Our target is a DUF6314 domain-containing protein from Castellaniella sp. The site is a stretch of beta strands bordered by loops, where aromatic and aliphatic side chains lie among charged ones.

Here is the target sequence: MTASDCDLVDLIWSRLPHITYLVFQAAPGHASRTLWRGRGEAQVSVESTSDTRRFVESGQFWPGDSSVPVAVRNAYLWRRDAASLLLSHERLGRGSPVFLLRLARVDDATLEGGEPHQCALDQYRATLRLTDDGFSLDWVVTGPLKDERLSHHYMMKSIPR

And here is our starting design, an 86-residue minibinder: MIEKVIVELPFPKKHERLVENIVEQLNAYGLRARASYLAEDGDYFRVIVSKYPDSDLSDEEMEDIIFSALSLPLFEDVKIEFERRR

The predicted pose of the binder on its target:
Amino acid sequence: MTASDCDLVDLIWSRLPHITYLVFQAAPGHASRTLWRGRGEAQVSVESTSDTRRFVESGQFWPGDSSVPVAVRNAYLWRRDAASLLLSHERLGRGSPVFLLRLARVDDATLEGGEPHQCALDQYRATLRLTDDGFSLDWVVTGPLKDERLSHHYMMKSIPR
Amino acid sequence: MIEKVIVELPFPKKHERLVENIVEQLNAYGLRARASYLAEDGDYFRVIVSKYPDSDLSDEEMEDIIFSALSLPLFEDVKIEFERRR
């Protein structure tokens, strides 16, 4: 663990409470048998404590070229230690988060999960990158039926000029 | 022990193929699943999921299969009810 590891995690952690919006795309590879291709957007409400940041995401996804969206809603719990961000998913209304990934620094602007999250026969990997207006979180999901690529751009709210 | 899971997906009829794809994934991973469309109070699909009688899947394995089929990045505006046997 180095000081630069802590500095990057500190910077991302400080942005999390200020996130208000999410734009995302799903663009599966040719091998994928799932139909999740399209784009979406969501509002993000962040509930913070001294050691957690809870993202409540609510919005819409437009499959393919369709103008008819489906509703999307998700909840994630972010925690940290000195050198890492810890991401959990609040799945069903069971009240307990499910741990997904430990994201650690791989360069000046990037955190990656070391071990993928295994869910049934599917593996979930993610990369987090700083951006000018927040951060991105990119997922790769692989499994017997899946070759999913999902890009998420989380944005801090800008006050209109 | 989970006997049946009822998943309600607020998808319009136009996106029935997405629901069919979810059901195909559940079946491919060893669960018995079927979907029906319910139009009466809004567009939604009801997916009923159970284990086959001779399945050796645990409750945890069943849950993981269901969540993996549903929990791509943000398609979880759903209601899920678990029916358990004592």

The structures and outcomes you'll meet are all computed, and none has been checked by experiment. We compare each candidate with the working design, the best one so far.

We begin with Q25I, and this variant seems, in prediction, to bind about as strongly as the starting design. In the binder's first helix, Gln25 rests against the target's Leu145. Isoleucine keeps that contact and reaches the target's Arg33 and Thr34, but some packing disappears elsewhere, perhaps cancelling the gain. We keep glutamine.

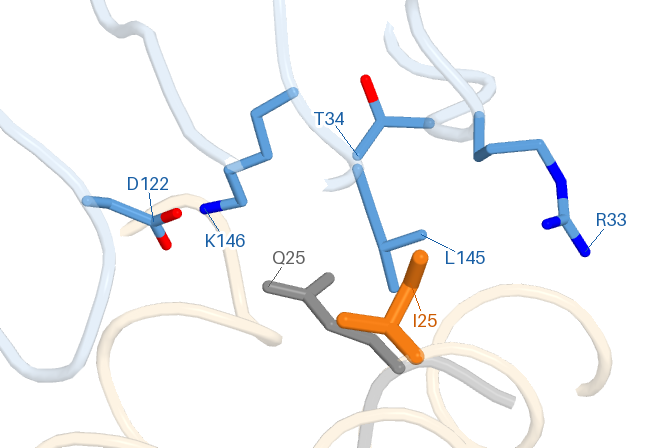
Q25I, with the old side chain in gray, the new one in orange, and target residues including Arg33, Thr34 and Leu145 in blue. Here and below, any dashes link polar atoms that lie close in one sampled model; a bond that most other predictions lack is treated as absent in the text.

Introducing L18F/S71D lowers the predicted affinity. Phe18, in the first helix, meets the same target residues as leucine did: Leu35, Trp36 and Pro63. In a binder loop, Asp71 forms a salt bridge to the target's Lys146 but sits near the like-charged Glu148. The binder's Pro12 and His15 also stop packing against the target's Val68. Crowding or repulsion could be responsible, and we take neither change.

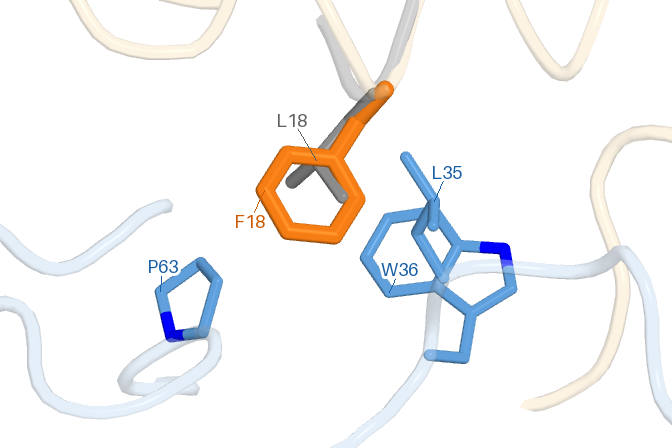
L18F beside the target's Leu35, Trp36 and Pro63.

For N21V/E63D, the predicted call is no difference. The binder's Asn21 hydrogen-bonds to the target backbone at Arg33 and Leu35; valine cannot, though it still leans on that loop. In the second helix, Asp63 forms a salt bridge with the target's Arg91, which glutamate only grazed. One effect may offset the other, and the working design stays.

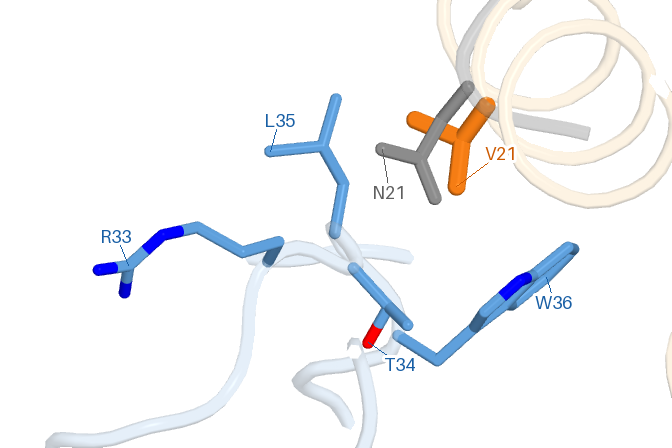
N21V next to target residues Arg33, Thr34, Leu35 and Trp36.

I'd call L74R/D77H neutral for predicted binding. Both lie in the binder's third helix. Position 74 trades a hydrophobic contact with the target's Phe24 for one with Asn74. His77 only brushes the target's Arg73, whereas aspartate lay along Ala71 through Arg73. Those original contacts appear replaceable, but we gain nothing to carry forward.

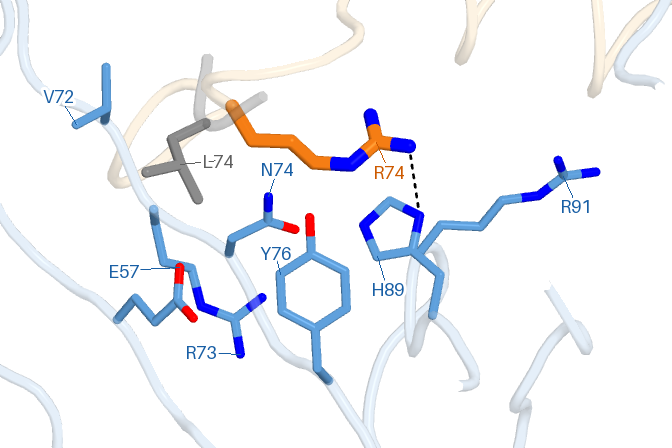
L74R with target residues including Arg73, Asn74 and Tyr76.

Grafting R17E/L72F onto the working design leaves its modelled grip unchanged. Glu17, in the first helix, all but lets go of the target's Leu35. In the third helix, Phe72 reaches the target's Trp139 and Leu150, where leucine met Tyr124. A ring suits those hydrophobic neighbours, yet the pair brings no net benefit and is set aside.

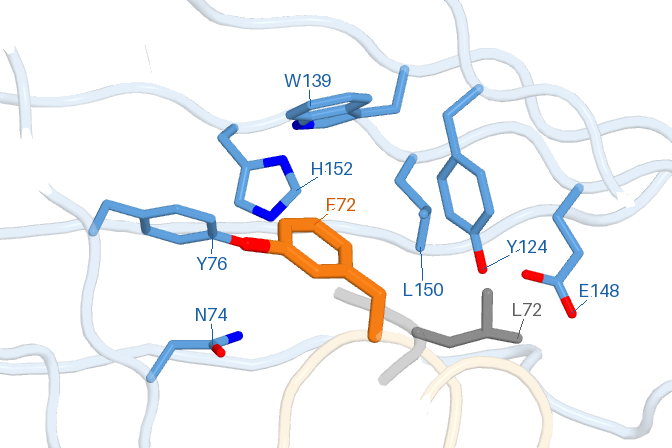
L72F among the target's Tyr124, Trp139 and Leu150.

Next is F75W, which is predicted to bind about as strongly as the working design. The binder's Phe75, in the third helix, nestles against the target's Trp36, Phe61, Val70 and Val72. Tryptophan instead lies against Arg73 and Asn74, with a backbone hydrogen bond to Arg73. It looks like an even exchange, so phenylalanine stays.

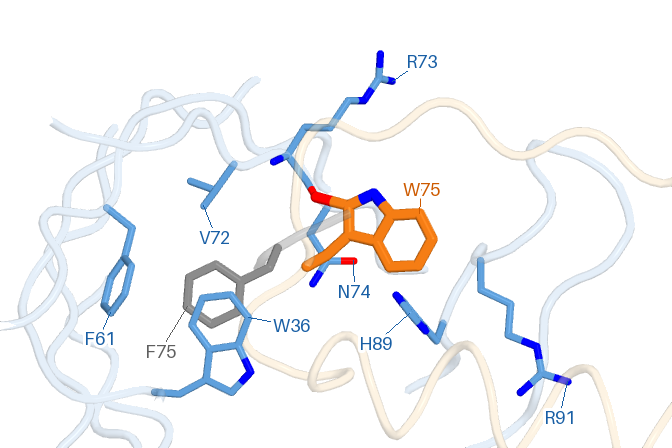
F75W near the target's Trp36, Phe61, Val72, Arg73 and Asn74.

Introducing H15L/N21Y sharply reduces the computed affinity. His15, in the loop before the binder's first helix, touches the target's Pro63, Val68 and Val70 and hydrogen-bonds to the Val68 backbone. Leucine retains only Pro63. Tyr21 gives up asparagine's backbone partners, and nearby binder residues lose packing too. Because valine at 21 was tolerated in its pair, I suspect the missing histidine or tyrosine's bulk, though we can't separate them. Both changes are dropped.

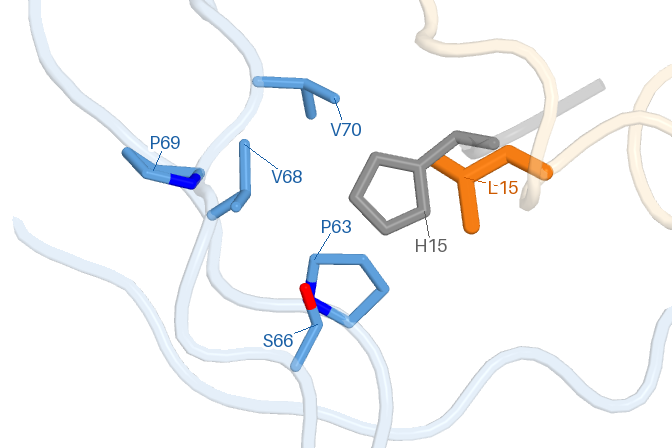
H15L alongside the target's Pro63, Val68 and Val70.

On L18F/F67L, the computed verdict is worse. This time Phe18 loses the target's Leu35. In the second helix, Leu67 keeps the target's Leu92 but not Arg91, and the binder's Asp64 loses its salt bridge to that arginine. Both candidates carrying Phe18 fall behind and lose the hydrogen bond from the binder's Asn21 to the target's Leu35. That suggests the ring fits poorly, although it is never tested alone. We keep the original residues.

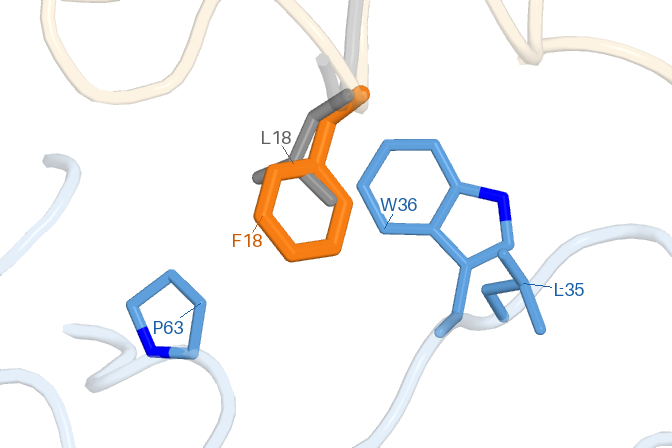
L18F shown with the target's Leu35, Trp36 and Pro63.

I'd describe D43E as neutral in the prediction. This binder loop position has no lasting contact with the target as either residue, and the charge is the same, so there is little reason for a difference. Aspartate remains.

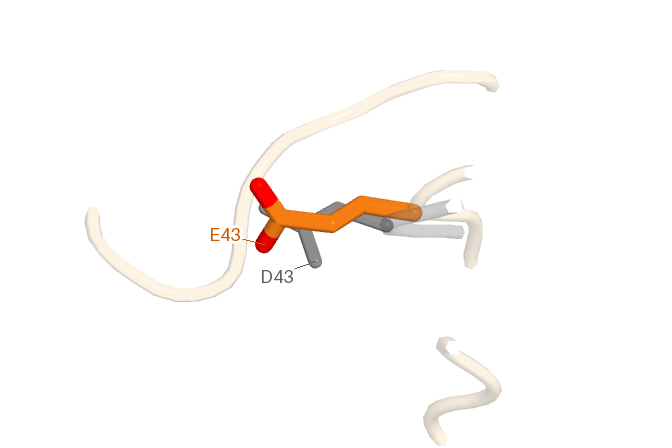
D43E, with no target residue close enough to be drawn.

Adding E76G/D77A improves the predicted grip. In the third helix, Glu76 had a side-chain hydrogen bond to the target's His89; Gly76 instead bonds backbone to backbone with the target's Arg73. Ala77 touches that arginine only lightly. Removing both acidic side chains may let this segment settle against the target strand without the cost of stripping water from their charges. The credit belongs to the pair, which becomes part of the working design.

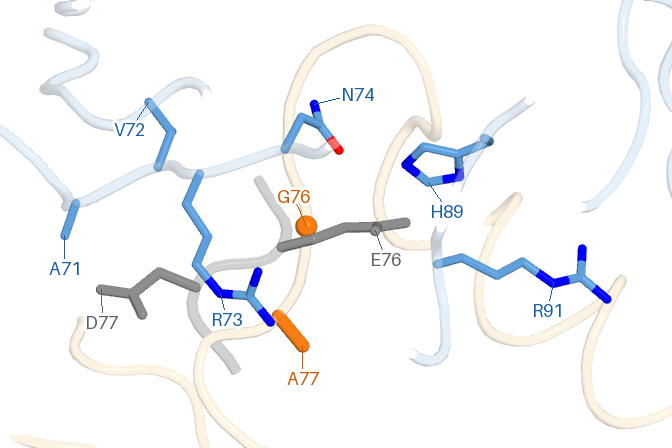
E76G/D77A by the target's Val72, Arg73, Asn74 and His89.

The F11V/G76Y variant looks, by computation, to bind about as well as this new working design. Val11, in a binder loop, keeps the target's Val70 but loses Trp36. Tyr76 covers both, while giving up the backbone bond to the target's Arg73. One ring may be standing in for another, so glycine is apparently not the only option at 76. The working design is unchanged.

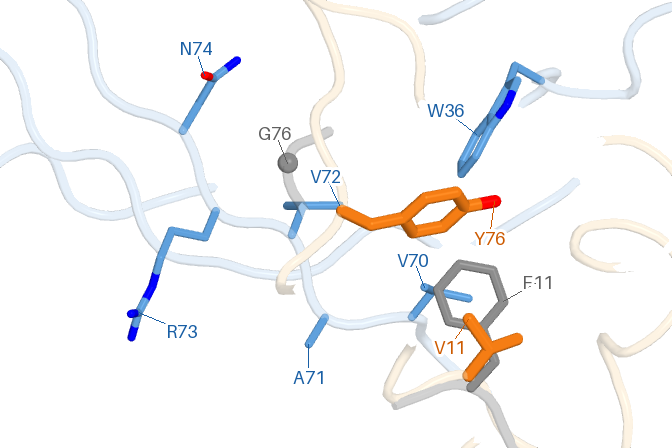
F11V/G76Y around the target's Trp36, Val70 and Arg73.

Introducing F75W, now alongside Gly76 and Ala77, raises the predicted affinity. Phenylalanine here lay against the target's Trp36, Ala71 and Val72, but tryptophan goes to His89, Arg91 and Tyr124. Its broad ring is well suited to aromatic neighbours and the flat face of an arginine. Meanwhile the binder's Leu72 gains the target's Trp139 and Leu150, and Pro73 gains Phe24. This same change was neutral earlier, so its value depends on context: trimming positions 76 and 77 plausibly permits the new arrangement. We carry it forward.

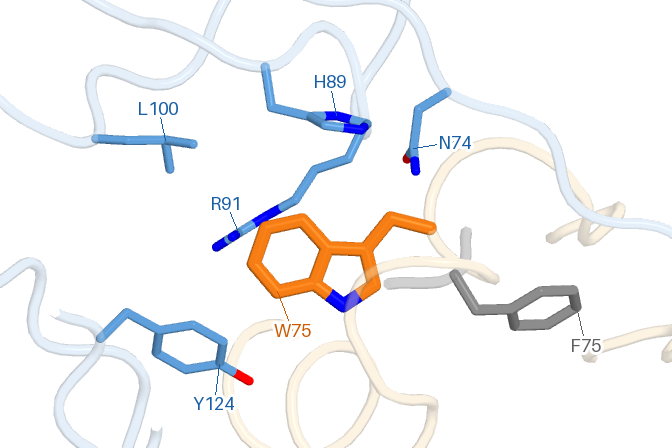
F75W, with the old binder laid onto the new pose, near the target's His89, Arg91 and Tyr124.

For W75E, the predicted call is much worse. Glutamate touches and hydrogen-bonds to the target's His89, but loses Arg91 and Tyr124 and forms no salt bridge with that arginine. The binder's Pro73 also loses its backbone bond to the target's Arg73. I infer that this position needs a ring's surface more than a complementary charge. Tryptophan stays.

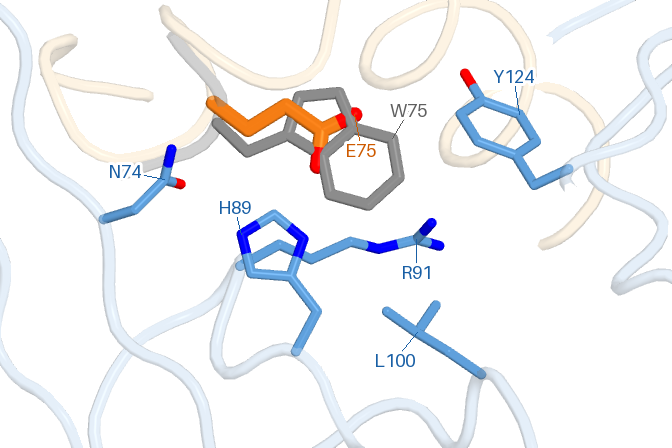
W75E facing the target's His89, Arg91 and Tyr124.

Returning to Q25I, I'd again call it neutral for modelled binding. As before, isoleucine adds the target's Arg33 and Thr34 to the Leu145 contact that glutamine already makes. In both settings, touching more of this loop yields no clear benefit, and we leave it out.

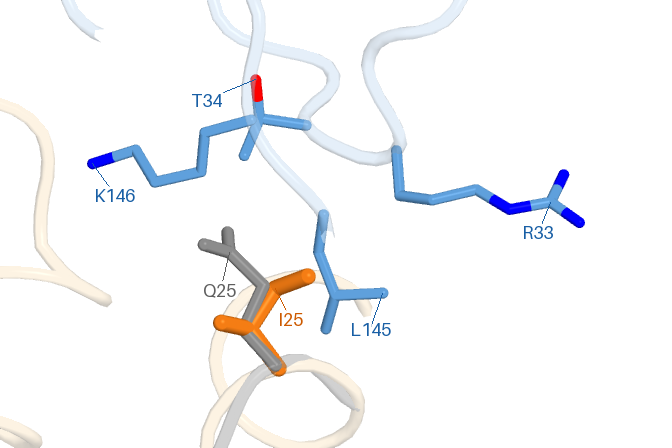
Q25I with the target's Arg33, Thr34, Leu145 and Lys146.

Putting P73L into the working design leaves the expected grip much the same. The binder's Pro73, in the third helix, contacts the target's Phe24, Trp36, Val72 and Leu150, and its backbone bonds to Arg73. Leucine keeps Phe24 and Leo150's side of the patch and adds Phe61, but loses the rest. Either nonpolar side chain seems to suit this spot, and proline remains.

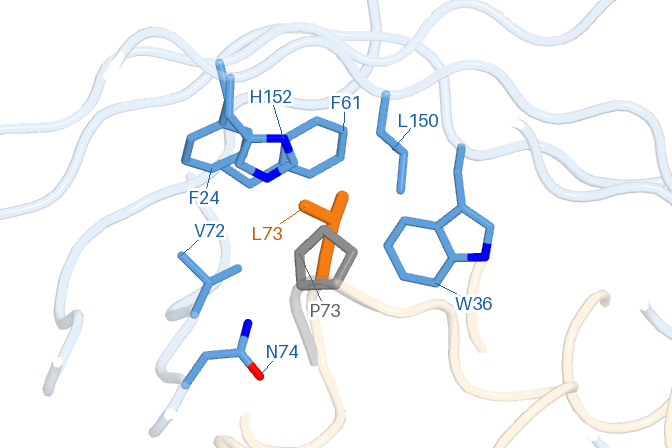
P73L among the target's Phe24, Trp36, Phe61 and Leu150.

The best design overall therefore carries F75W/E76G/D77A. It is predicted to bind far better than the start, with a confidently modelled interface.

Its sequence is: MIEKVIVELPFPKKHERLVENIVEQLNAYGLRARASYLAEDGDYFRVIVSKYPDSDLSDEEMEDIIFSALSLPLWGAVKIEFERRR

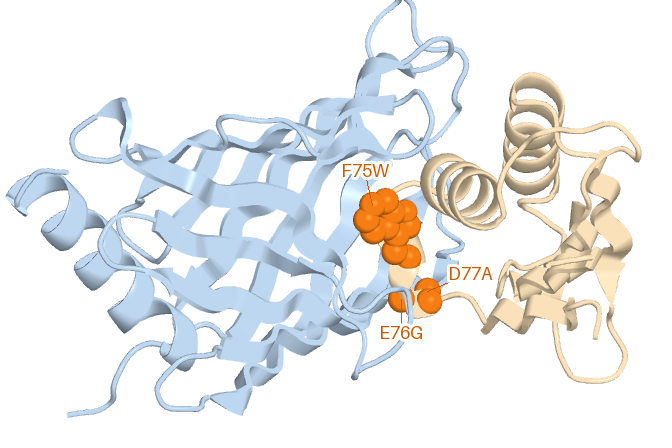
The whole final complex, with the target in pale blue, the binder in pale orange, and side chains that differ from the start as orange spheres.

So what does this target want? Above all, the predictions favor a well-seated third helix. The binder's Trp75 lies against the target's His89, Arg91 and Tyr124, while nonpolar residues at 72 and 73 cover Trp139, Leu150 and Phe24. Glycine and alanine at 76 and 77, in place of the acidic pair, accompany backbone hydrogen bonds to the target's Arg73.

Elsewhere, the predictions favor keeping the binder's His15 against the target's Val68 loop, a modest hydrophobic residue like Leu18 by Leu35 and Pro63, and Asp64 and Phe67 at Arg91, though that evidence comes from paired changes. The binder's Tyr29 and Ser68 also hydrogen-bond to the target's Asp122, but are never varied.

The predictions argue most directly against glutamate at binder position 75. More tentatively, they disfavor bulky rings at 18 or 21, leucine at 15 or 67, and an acid at 71 beside the target's Glu148. And they offer no reward for merely adding contacts at binder position 25.